# Designing a minibinder against a Lutibacter TonB-dependent receptor

The target is a TonB-dependent receptor from Lutibacter, possibly just one domain of it.

Target sequence: MRLLVTTFLIFTSTFLYSQSFEVSSFFSDAPKNGKIEGVVLDNEVDNEPLAFATITVKNTDFETNSDLDGSFSFNLKPGNYILEVQFLGYEIIELHNVAVVAGNTLSIKQKLKALTLNTDISQVN

Starting binder sequence: SSSMIEFLENLLKDMLEELGIDVPDDMSEEEIEEIVEKLAKALEERNGFPERIAKKLSKNMVRMMIIRKREENQ

All structures and binding effects described here come from prediction rather than measurement.

## Helix 3 and the target's Leu88 loop

The first candidate changes the binder's methionine 64 to leucine and is favored by the calculation, so it becomes the running best. Met64, in helix 3, lay against target Leu88 and Gly89, whereas leucine only grazes those residues and Leu115. Binder Met61 now meets target Leu88, and binder Ile67 loses target Thr116. A shorter, less flexible side chain may let the helix settle better.

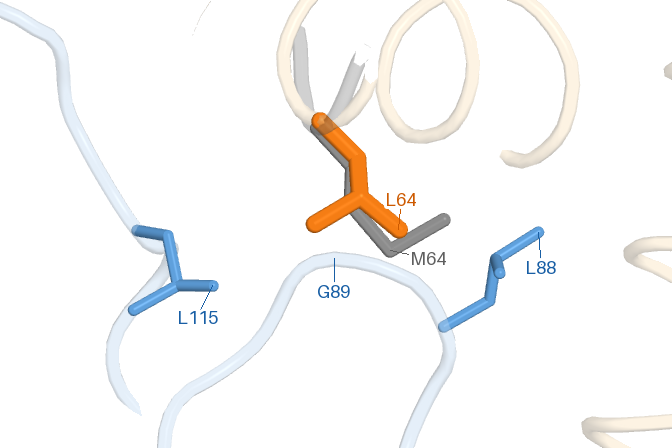
Methionine 64 to leucine near target Leu88, Gly89 and Leu115, with the old side chain gray, the new one orange and target residues blue. Each close-up shows one of several predicted models, with close polar atoms joined by dashes; the text counts only contacts that most of the models share.

Changing glutamate 9 to asparagine and isoleucine 53 to leucine is predicted to weaken binding, and both are dropped. Position 9, in helix 1, still skims target Leu88, and position 53, in helix 3, still covers target Ala51 and Phe52. Target Leu88 trades binder Met61 for Leu57 and Leu64. These contacts do not explain the loss.

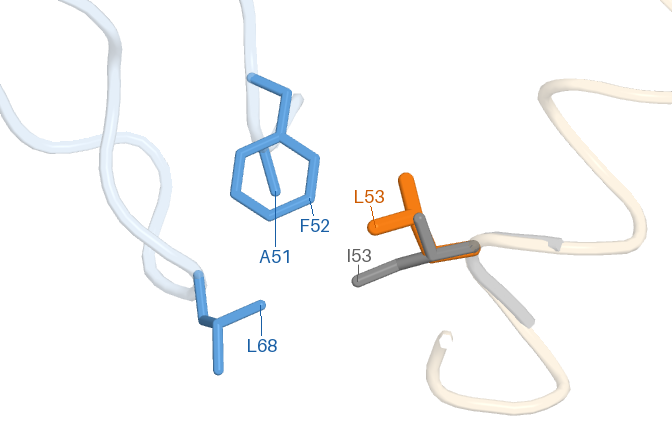
Isoleucine 53 to leucine, with target Ala51, Phe52 and Leu68.

With leucine 64 to phenylalanine, the modelled interaction gets much weaker, so leucine stays. The ring makes fuller contact with target Leu88 and Gly89, and new contacts appear elsewhere, including binder Ile53 with target Leu68. More contact is evidently not enough; the ring may be too bulky to sit comfortably against this loop.

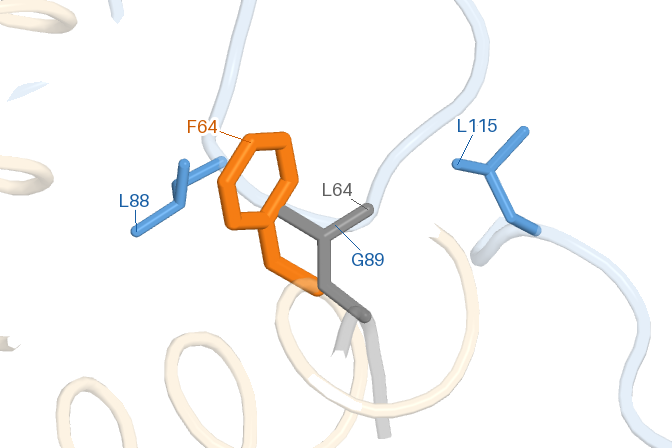
Leucine 64 to phenylalanine, with target Leu88, Gly89 and Leu115.

The next candidate combines leucine 12 to methionine, asparagine 60 to arginine and arginine 63 to tyrosine. Predicted binding is essentially unchanged, and the running best stands. Arg60 keeps Asn60's contact with target Tyr90, but its hydrogen bond moves from the backbone of target Leu88 to that of Leu115. Tyr63 lies more fully on target Leu117 than arginine did, while position 12 remains peripheral. Gains and losses may cancel.

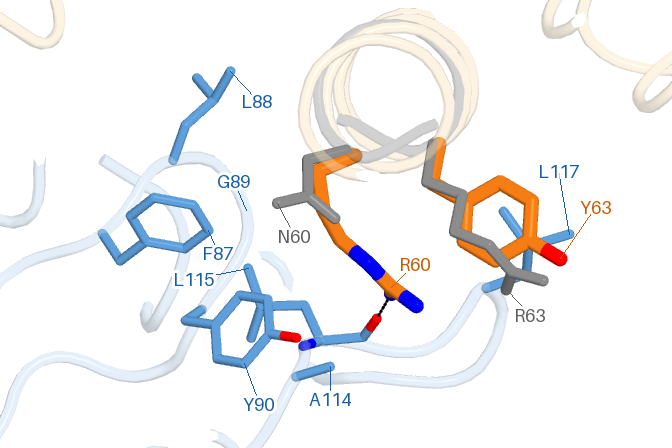
Asparagine 60 to arginine and arginine 63 to tyrosine, with target residues including Leu88, Tyr90, Leu115 and Leu117.

## Around the target's Phe52 and Glu48

Phenylalanine 49 to glutamate, paired with arginine 70 to histidine, is strongly disfavored by the calculation and is discarded. Binder Phe49 sits in a loop against target Phe52, while Arg70 in helix 3 only brushes target Leu117 and Ile121. The variant cannot be placed reliably. Replacing an aromatic partner with a charge is the likelier cause, though the pair does not separate the effects.

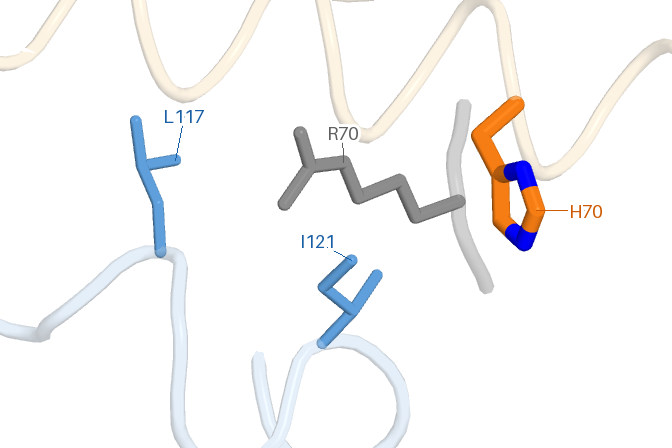
Arginine 70 to histidine, with target Leu117 and Ile121.

Phenylalanine 49 to tyrosine, on its own, is far inferior by the score and is also set aside. Again no dependable binding arrangement emerges to replace the contact with target Phe52. Since only a hydroxyl is added, I infer that this site has little tolerance for extra polarity or length.

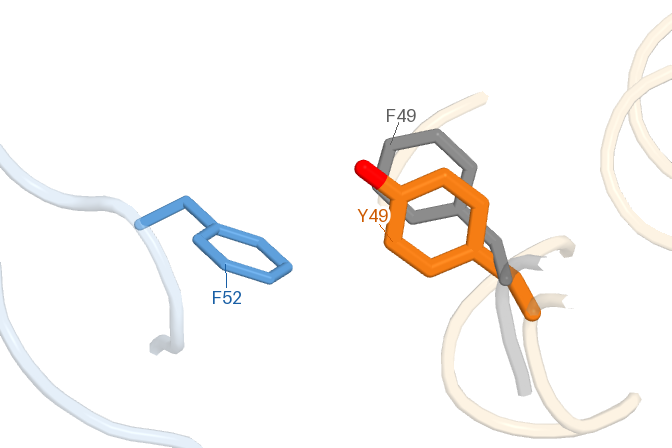
Phenylalanine 49 to tyrosine, laid onto the earlier design's pose beside target Phe52.

When leucine 8 to threonine, leucine 12 to isoleucine and arginine 52 to isoleucine come together, predicted binding is sharply reduced, and none is kept. The helix 1 positions remain marginal contacts, but binder Ile52 has no steady partner where Arg52 formed a salt bridge with target Glu48. The binder shifts: its Lys56 also loses Glu48, and its Met4 leaves target Phe52 and Asn65 for Thr54 and Glu63. Lost charge pairing is a plausible cause, although helix 1 may contribute.

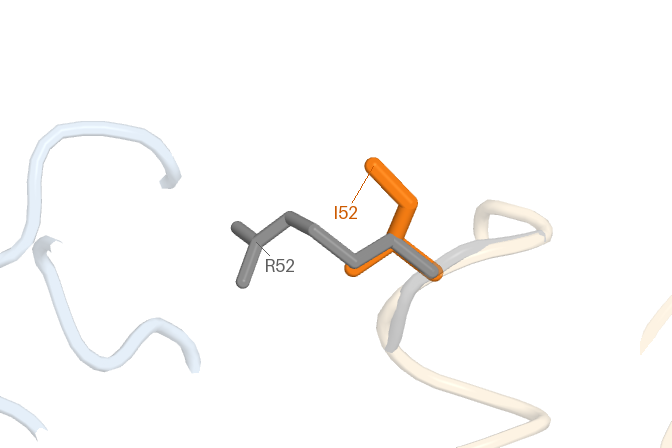
Arginine 52 to isoleucine, with the old binder laid onto the new pose and no target residue close enough to draw.

## The target's Phe87–Tyr90 loop and Leu117

Asparagine 60 to serine with isoleucine 66 to valine is predicted to strengthen binding, and this becomes the running best. Serine keeps the hydrogen bond to the backbone of target Leu88 but gives up Tyr90. Valine, further along helix 3, meets target Leu117 as isoleucine did, and binder Ile5 loses target Phe87. Smaller side chains may fit more easily, but neither mutation can be credited alone.

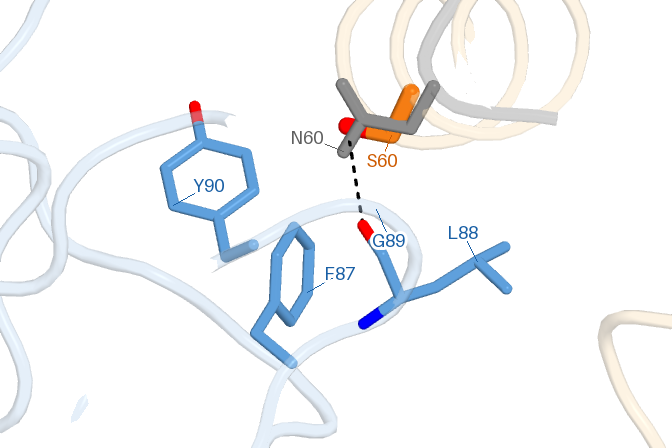
Asparagine 60 to serine, with target Phe87, Leu88, Gly89 and Tyr90.

A candidate carrying isoleucine 5 to tyrosine, leucine 8 to isoleucine and serine 60 to tyrosine is heavily disfavored by the calculation and goes no further. Previously Ile5 rested on target Gln86, Leu8 lay at the edge of target Phe52 and Leu88, and Ser60 bonded to the Leu88 backbone. Now the complex has no trustworthy pose. Either rigid ring could crowd the interface, even though flexible arginine was accommodated at position 60.

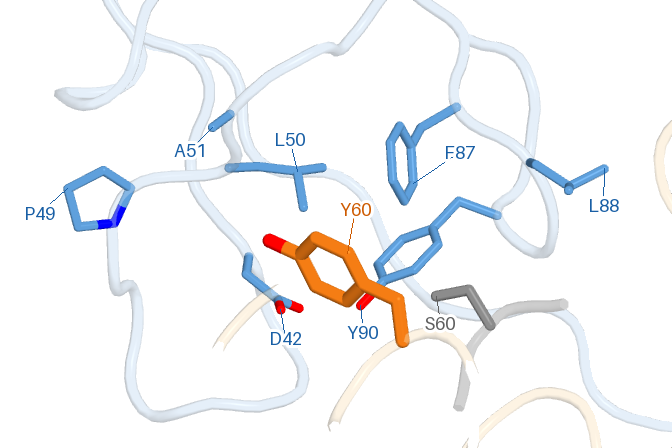
Serine 60 to tyrosine, with target residues including Leu50, Phe87, Leu88 and Tyr90.

With serine 3 to proline, methionine 61 to tyrosine and valine 66 to leucine, predicted binding is improved, and all are carried into the new running best. Position 3 stays at the fringe of target Glu63, Tyr61 touches target Leu88 more lightly than methionine did, and Leu66 keeps target Leu117. Binder Ile5 regains target Phe87, while Ser60 loses its hydrogen bond, which thus seems dispensable. Proline might steady the start of helix 1, but the contacts give no clear explanation.

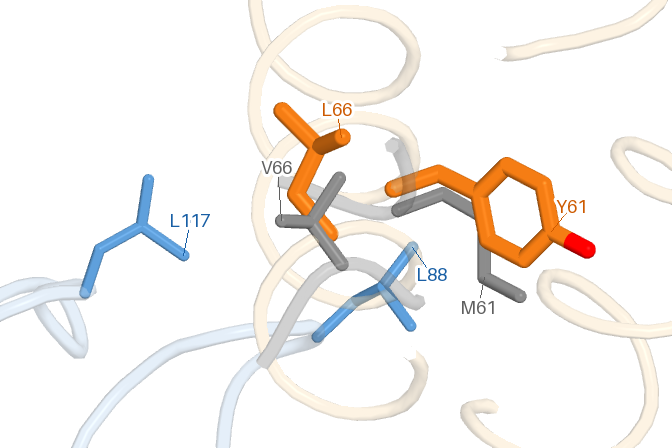
Valine 66 to leucine and methionine 61 to tyrosine, with target Leu117 and Leu88.

## The target's Ala51–Phe52 patch and nearby acids

Isoleucine 53 to tyrosine together with isoleucine 67 to phenylalanine is predicted to weaken binding greatly, so the running best holds. Tyr53 keeps target Ala51 and Phe52 and bonds to the Ala51 backbone, but loses Leu68. Binder Arg52 exchanges its hydrogen bonds to the backbones of target Pro49 and Leu68 for a salt bridge with Glu48. Phe67 retains target Leu115 and Leu117 but not Thr116. The ring at 53 may be displacing its neighbor.

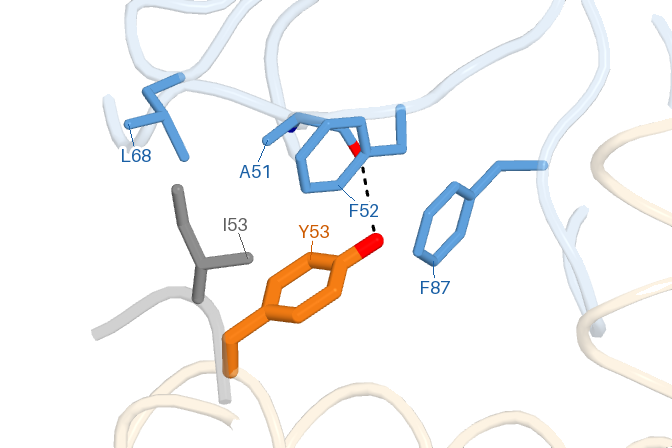
Isoleucine 53 to tyrosine, with target Ala51, Phe52, Leu68 and Phe87.

The modelled interaction gets far weaker with methionine 4 to asparagine, leucine 8 to lysine and isoleucine 53 to arginine, and this set is dropped. Asn4 leaves target Phe52 and Asn65 for Thr54 and Glu63. Lys8 hydrogen bonds to target Thr54, Asn65 and the Phe52 backbone, and Arg53 bonds to the backbone of target Leu68. These bonds probably fail to repay the cost of stripping water from polar groups around a hydrophobic patch.

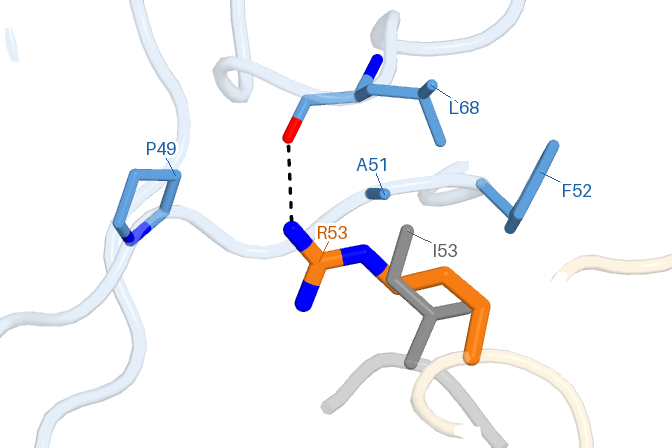
Isoleucine 53 to arginine, with target Pro49, Ala51, Phe52 and Leu68.

Isoleucine 5 to alanine plus lysine 56 to threonine is inferior by the score and is not retained. Alanine cannot reach target Gln86 and Phe87 and only skims Leu88. Threonine keeps target Phe87 but loses Leu50 and the lysine's salt bridges to Asp42 and Glu48. Either shortening could account for the result.

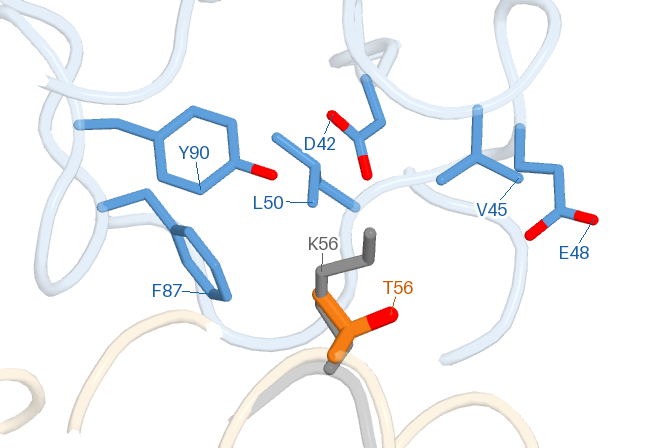
Lysine 56 to threonine, with target residues including Asp42, Glu48, Leu50 and Phe87.

## Along helix 3 and across to helix 1

Isoleucine 67 to tyrosine leaves predicted binding about the same, and isoleucine remains. Like phenylalanine earlier, tyrosine contacts target Leu115 and Leu117 but lets go of Thr116. A ring is apparently tolerated here, which points toward Tyr53 as the main problem in that earlier pair.

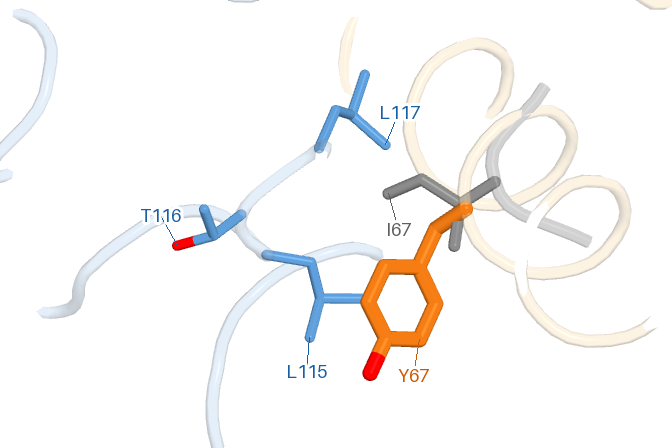
Isoleucine 67 to tyrosine, with target Leu115, Thr116 and Leu117.

The combination of lysine 56 to glycine, tyrosine 61 to leucine and arginine 70 to leucine is strongly disfavored by the calculation and is left behind. No reliable placement is found. Tyr61 and Arg70 had only glancing contacts, with target Leu88 and Leu117 respectively, so suspicion falls on Gly56. It removes the side chain that paired with target Asp42 and Glu48, and may also loosen the helix.

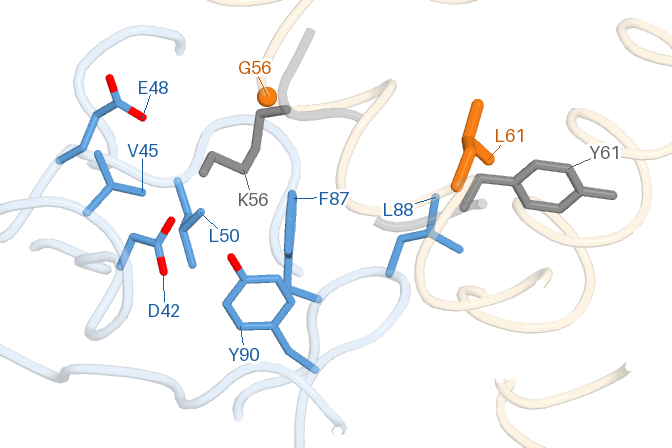
Lysine 56 to glycine and tyrosine 61 to leucine, laid onto the earlier design's pose, with target residues including Asp42, Glu48, Phe87 and Leu88.

For glutamate 9 to glutamine, the calculation shows no real preference, so glutamate stays. Both rest against target Leu88, suggesting that the charge matters little. New contacts with the target's terminal Val124 and Asn125 bring no evident benefit.

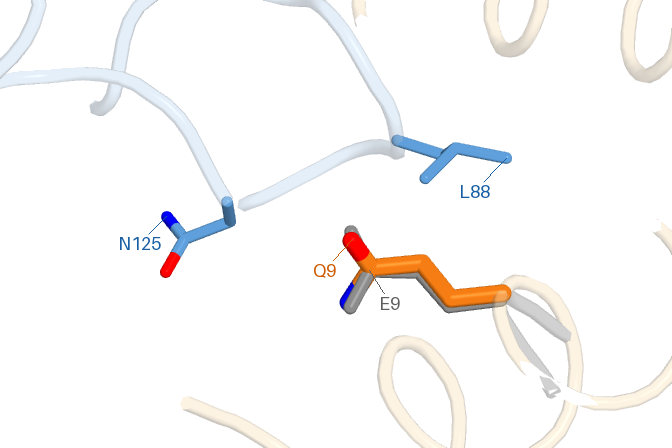
Glutamate 9 to glutamine, with target Leu88 and Asn125.

## What this target wants from a binder

The best design overall carries Pro3, Ser60, Tyr61, Leu64 and Leu66. It is far superior to the start by the score, and its interface is predicted with confidence.

Final binder sequence: SSPMIEFLENLLKDMLEELGIDVPDDMSEEEIEEIVEKLAKALEERNGFPERIAKKLSKSYVRLMLIRKREENQ

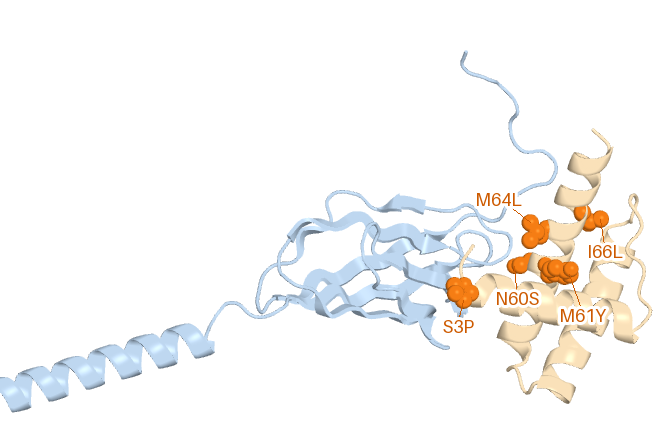
The final complex, with the target pale blue, the binder pale orange and side chains that differ from the start as orange spheres.

The predictions favor hydrophobic cover for target Ala51, Phe52 and Phe87, supplied by binder Met4, Ile5, Phe49, Ile53 and Leu57. Phenylalanine at 49 is the clearest requirement, since even tyrosine is disfavored. Binder Arg52 and Lys56 provide long, basic side chains toward target Glu48 and Asp42, with Arg52 also bonding to the target backbone, though neither was changed alone.

Beside the target's Leu88 loop, the calculation prefers leucine at binder position 64, and serine suffices at 60. Binder Leu66 and Ile67 give nonpolar contact along target Leu115 to Leu117, where position 67 also accepts tyrosine. On these predictions, avoid phenylalanine at 64, and be wary of shortening 52 or 56, placing rings at 5, 53 or 60, or surrounding target Phe52 with polar groups.